# Shaping a minibinder against ribosomal protein bS6

The starting design is a 94-residue minibinder that rests its first and third helices against the beta sheet of its target, small ribosomal subunit protein bS6 from Aquificota.

Target sequence: MRYYELVFVLKPTLTEEEISSKVESVQSLITSNGGEIYNFEKWGRKELAYPIQNFNSGYYFIINFKTENYELPSKLEYNLRLDEDVIRFLAFKTKPPKKEEVKEETSAEKVEAAE

Starting design: QEESEEEKEVRKELILFLLGLLDEADRLYEDGSPGKIEEFKEFVWDKVDDKLDEIVKKYKLKKSKDRNKETAKDYVENYFSLLERYLRSSSSQQ

Predicted structure:
């Protein structure tokens, strides 16, 4: 089991409906390929330190997911790189969230403290 | 320990900061010079340390600077790996 954090930035010219559709598409890509999303954050519109494709701002989103499909991060990056509405992204391998495991942590999980 | 709401905000600020540095890396390494990577890594560590000091003051964190430094180490090392892939892709002369 591996844990990841995806940060992605959408064009500031997208409508609310286009943003929602794109976010759902990214989430579906993760869940359809064996990822389980356990956190999602909207950071809103932020200025870019340097323009990308003539944009000086973008909409920032965070998705935390876990998966046993270790090809998922590569597939995710491949699709995001090709998506013209996604102007920037980073995917990090992260440590397991202790809050995520609390809901299931009533028994044997301390043996797998490395999660 | 569970990540507190405060620790989540610290992580968010650090991620936004690192994304901004990736934009600067794109501009600074257009020629793909490998020798500049090591200088840039040192620059990034200096900027991360300054940013952590800023965050500690903003959120009045006493004990968690060392913990946040360990978290930042993990993100920065991942960032350097991504940066090297990014710079090699850009230098492929697209």

On binder helix 1, I15, L16, L19 and L22 cover a patch formed by target V7, W43, Y60, R88 and L90, flanked by salt bridges from binder R11 and D23. Helix 3 leans on target L90 and F92. Every structure and binding outcome here is computed, and nothing has been measured.

Each candidate is made from the best design so far, the incumbent, and compared with it.

## D23W

Binder D23 lies against target Y50 and forms a salt bridge with target R88. Can tryptophan's broad ring stand in for that charge?

Prediction: The change is computed to be unfavorable, and no reliable binding position emerges. Losing the charge pair, adding bulk, or both could be responsible. D23 stays.

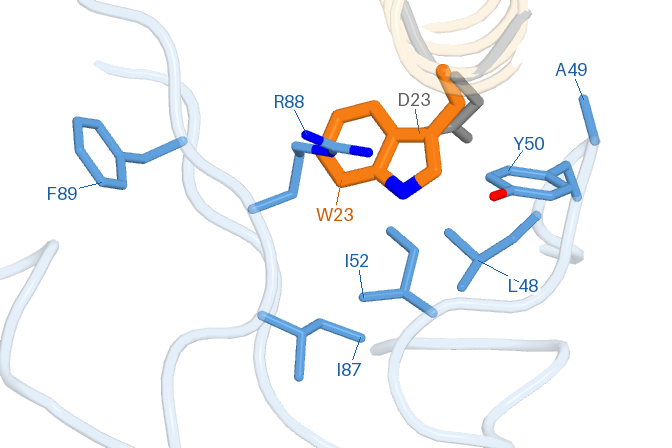
D23W overlaid on the earlier pose, with the old side chain gray, the new one orange, and target residues including Y50, I52 and R88 blue. Only one of the repeated predictions is pictured each time, with dashes for its possible hydrogen bonds; the discussion ignores those that don't recur across predictions.

## L16V

Binder L16, on helix 1, touches target Y60. What happens with a shorter, beta-branched valine?

Prediction: L16V is predicted to boost binding and joins the incumbent. The binder shifts, and V16 meets target W43 and K46 as well as Y60. Some packing on target L90 is lost, but the smaller side chain may let the helix settle better.

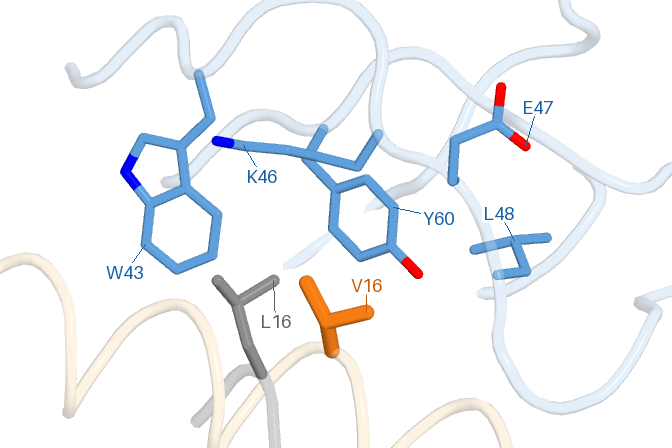
L16V beside target W43, K46 and Y60.

## L22F

Binder L22, on helix 1, now only grazes target R88 and L90. How does phenylalanine fare there?

Prediction: This change is computed to be favorable and is kept. F22 rests on target L90, while binder L19 gives up that contact. The ring probably spans a gap that leucine leaves open.

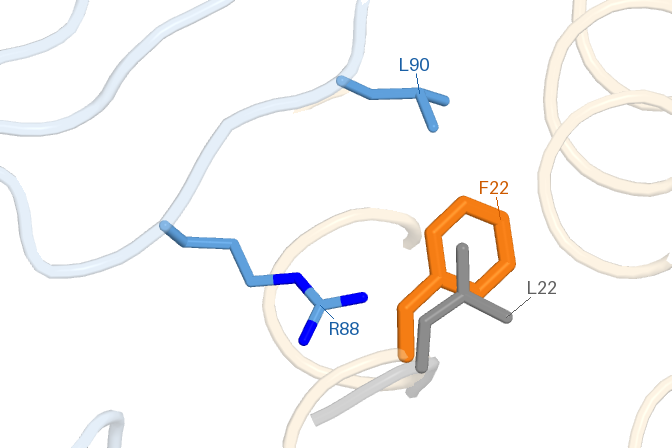
L22F near target R88 and L90.

## I15V + Y79F

Binder I15 sits against target W43, and binder Y79, on helix 3, brushes target R88 and L90. What comes of trimming a methyl group from one and a hydroxyl from the other?

Prediction: The pair is predicted to diminish binding sharply and is dropped. V15 touches target V7 and W43, and F79 meets target L90. However, the pose shifts, and hydrogen bonds from binder Y75 to target E5 and from binder R27 to the target P51 backbone disappear. Those losses may matter, though neither change can be singled out.

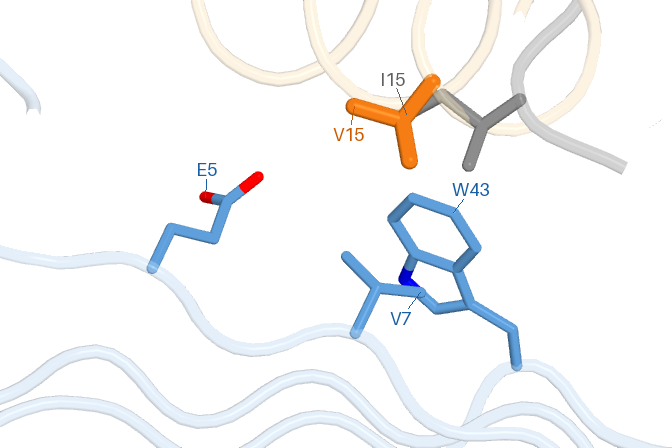
I15V with target E5, V7 and W43.

## V16E

Binder V16 nestles among target W43, K46 and Y60, its backbone hydrogen-bonded to Y60. With that lysine nearby, does glutamate suit the site?

Prediction: Glutamate is computed to be strongly unfavorable, leaving the binder's placement uncertain. Burying a charge between aromatic rings likely costs more than the lysine can repay. Valine remains.

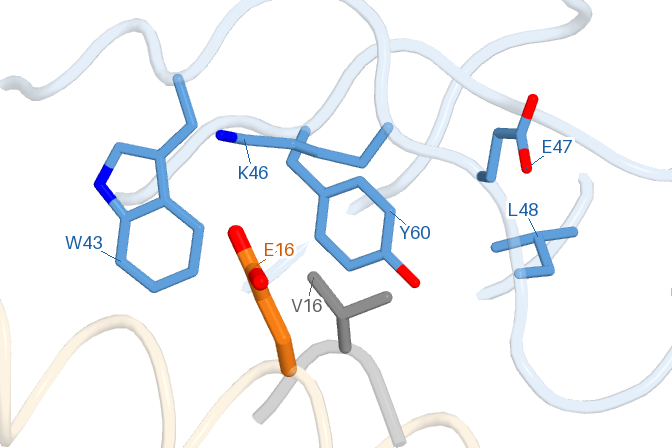
V16E among target W43, K46 and Y60.

## D23E

Binder D23 now touches target I52 while pairing with target R88. Does a longer acid make a difference?

Prediction: The change is computed to be roughly neutral, so the incumbent stands. E23 keeps both contacts, although binder R27 loses its bond to the target P51 backbone. Charge seems to matter more here than exact length.

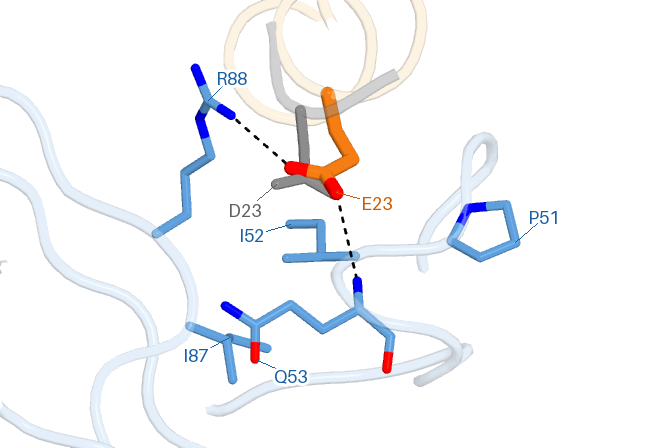
D23E beside target P51, I52 and R88.

## I15F

Binder I15 leans on target W43. What if phenylalanine faces that tryptophan instead?

Prediction: I15F is predicted to diminish binding greatly and is set aside. With no dependable pose, there are no new contacts to inspect, but the ring may simply be too large for this spot on the sheet.

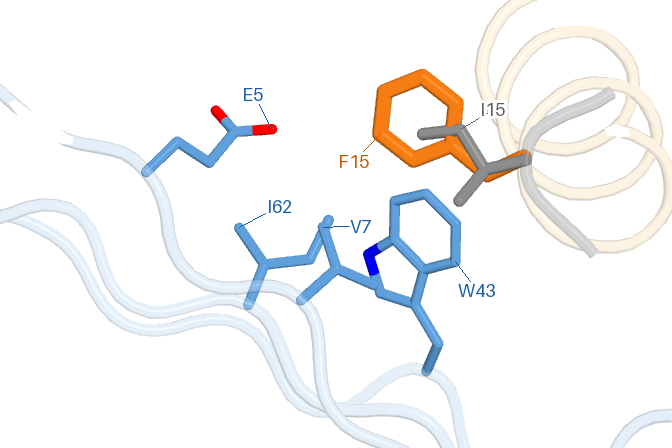
I15F with target V7, W43 and I62.

## L19A

Binder L19 reaches from helix 1 to target V7, Y60, R88 and F89. How does the interface respond to alanine?

Prediction: Alanine is computed to be highly unfavorable, and leucine stays. A19 only skims target R88 and L90, probably leaving a hollow at the center of the interface that gains elsewhere cannot offset.

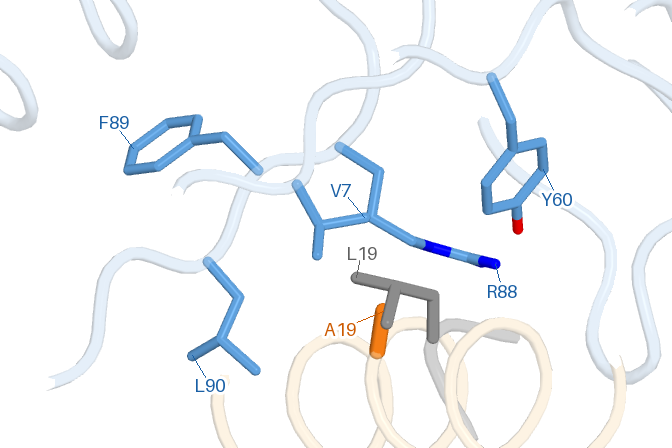
L19A facing target V7, Y60, R88, F89 and L90.

## K12Q

Binder K12, on helix 1, lies along target W43. What does uncharged glutamine do in its place?

Prediction: It is predicted to boost binding, making this candidate the incumbent. Q12 keeps the W43 contact and adds a hydrogen bond to target K46. Removing a positive charge near that lysine may also help.

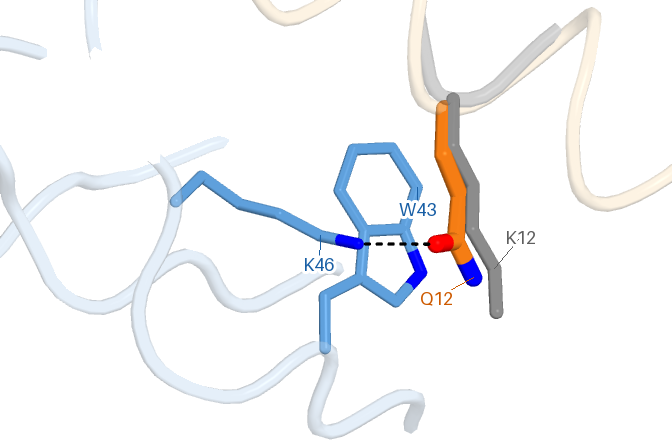
K12Q next to target W43 and K46.

## R11K + I15L

Binder R11 forms a salt bridge with target E41, and binder I15 contacts target W43. Do two conservative changes alter the picture?

Prediction: Together they are computed to be very unfavorable, and neither is kept. L15 touches target V7 and W43, but K11 loses the salt bridge and binder Y75 leaves target V7. Lysine's shorter reach is a plausible cause, though leucine's shape could contribute.

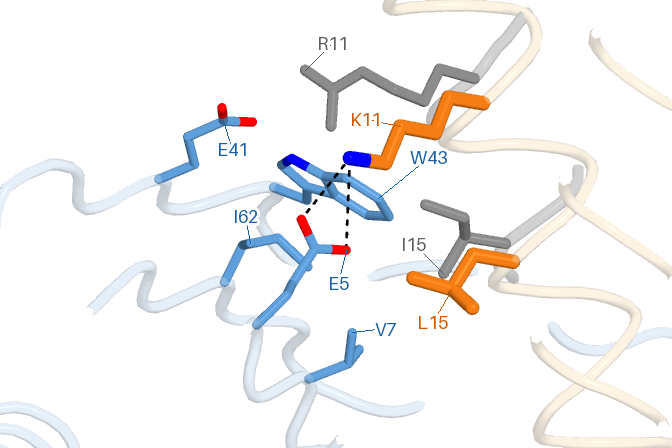
R11K + I15L with target V7, E41 and W43.

## Y75Q

Binder Y75, on helix 3, hydrogen-bonds to target E5 and covers target V7, L90 and F92. Can glutamine do the same work?

Prediction: Y75Q is predicted to diminish binding severely, so tyrosine remains. Of those partners, Q75 retains only F92. Tyrosine apparently suits a site that offers both a nonpolar surface and a hydrogen-bond acceptor.

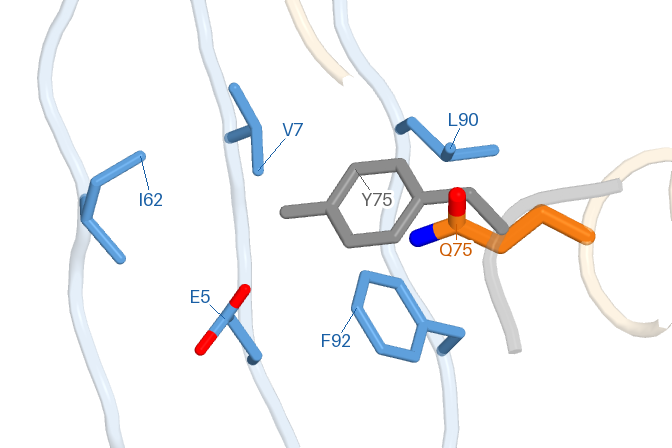
Y75Q against target E5, V7, L90 and F92.

## G20S + E24H

On helix 1, binder G20 hardly reaches target Y50 and I52, while binder E24 rests on Y50. What do serine and histidine bring to this target loop?

Prediction: The combination is computed to be favorable, and both carry forward. S20 fits against target L48, Y50 and I52, H24 stays on Y50, and binder F17 gains target A49. Serine may fill space that glycine leaves empty, but the credit belongs to the pair.

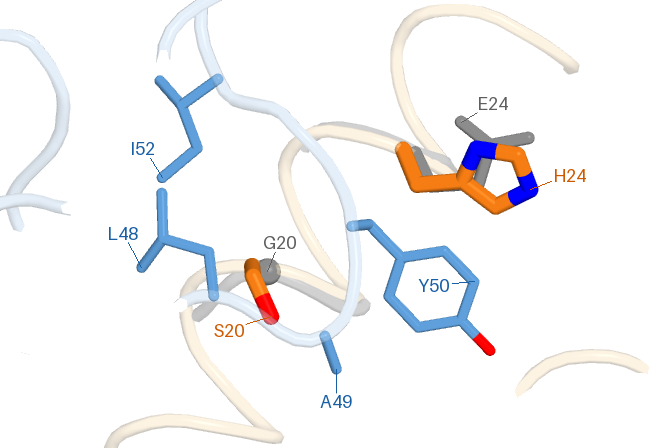
G20S + E24H along target L48, A49, Y50 and I52.

## Y79F

Binder Y79 makes only glancing contact with target R88. Does removing its hydroxyl matter when nothing else is changed?

Prediction: On its own, Y79F is predicted to diminish binding markedly and is discarded. F79 grazes target L90, which gains other binder contacts, while binder V16 and L19 lose contacts around target K46 and Y60. Tyrosine's own contacts do not explain this; it may help set how the helices sit.

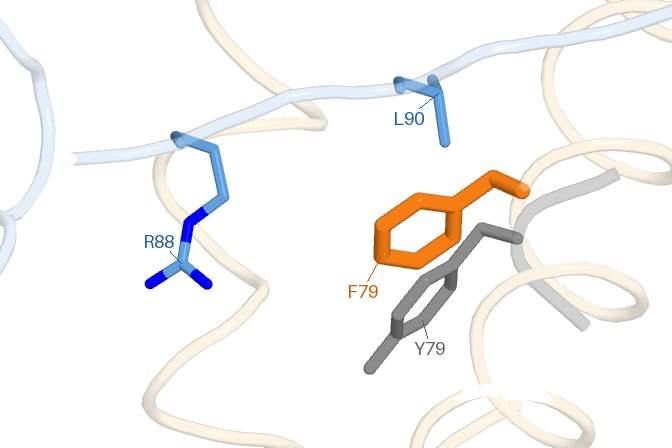
Y79F near target R88 and L90.

## S20H

Binder S20 tucks against target L48, Y50 and I52. What follows from a larger polar side chain?

Prediction: Histidine is computed to be strongly unfavorable, and serine stays. H20 hydrogen-bonds to target Y60 and the target A49 backbone, but lacks serine's contacts with Y50 and I52. Binder F17 also parts from the loop, suggesting that the bulk spoils a close fit despite the new bonds.

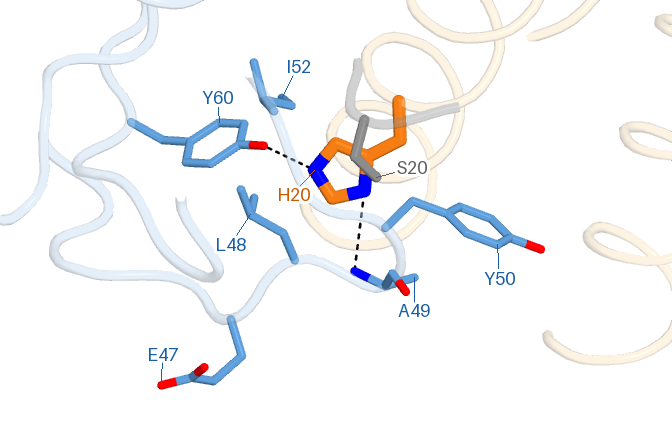
S20H among target L48, A49, Y50, I52 and Y60.

## Q93E

Binder Q93, in the C-terminal tail, has no lasting contact with the target. Does a negative charge there register?

Prediction: Binding is predicted to be essentially unchanged, and the incumbent holds. E93 finds no steady partner either, presumably because it lies too far away.

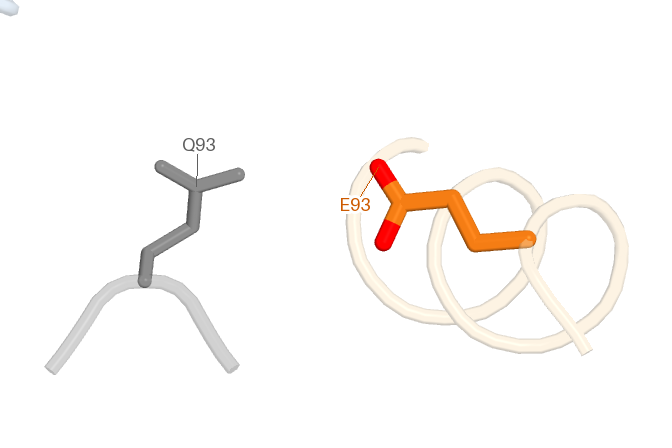
Q93E with the earlier binder overlaid on the new pose and no target residue near enough to draw.

## F17Y

Binder F17, on helix 1, lies over target A49 and Y50. What is an added hydroxyl worth?

Prediction: The computed effect is about neutral, so F17 remains. Y17 keeps both contacts and hydrogen-bonds to target Y50, perhaps gaining little over bonding with water.

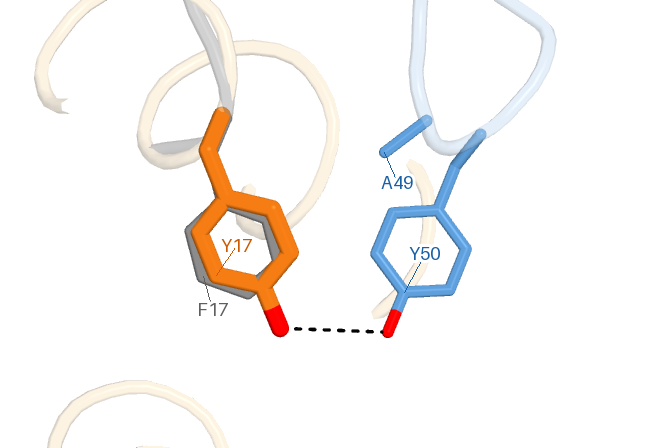
F17Y beside target A49 and Y50.

## N78A

Binder N78, on helix 3, touches target F92. How does alanine compare?

Prediction: N78A is predicted neither to boost nor to diminish binding appreciably, and is not adopted. A78 contacts target L90 and F92, so the amide appears dispensable.

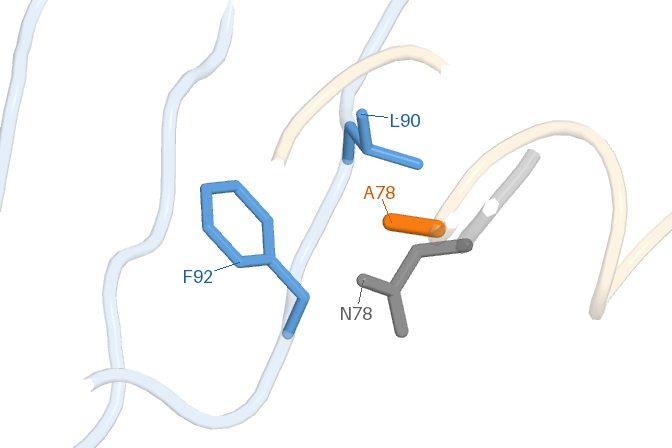
N78A with target L90 and F92.

## The resulting design and what bS6 wants

The best design carries K12Q + L16V + G20S + L22F + E24H. It is predicted to bind far better than the start, and its interface is modelled with confidence.

Final sequence: QEESEEEKEVRQELIVFLLSLFDHADRLYEDGSPGKIEEFKEFVWDKVDDKLDEIVKKYKLKKSKDRNKETAKDYVENYFSLLERYLRSSSSQQ

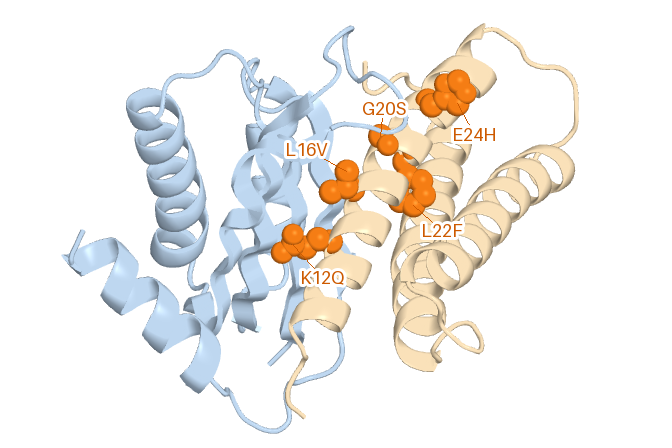
The whole final complex, with the target pale blue, the binder pale orange and side chains that differ from the start as orange spheres.

The predictions favor a carefully sized hydrophobic stripe on binder helix 1: I15 on target W43, compact V16 between target W43 and Y60, a full leucine at 19, and F22 reaching target L90. Against the target loop around Y50, they favor small S20 together with H24, and accept either phenylalanine or tyrosine at 17.

Around this core, they favor matched polar partners: neutral Q12 for target K46, an acid at 23 for target R88, and probably R11 for target E41. Binder helix 3 does best with both tyrosines, Y75 for its direct contacts and Y79 for less evident reasons, while positions 78 and 93 tolerate the changes tried.

The predictions argue against bulky rings at binder positions 15, 20 and 23, an acid at 16, and cutting 19 back to alanine. On this surface, an added contact seems to be worth little if it disturbs the surrounding fit.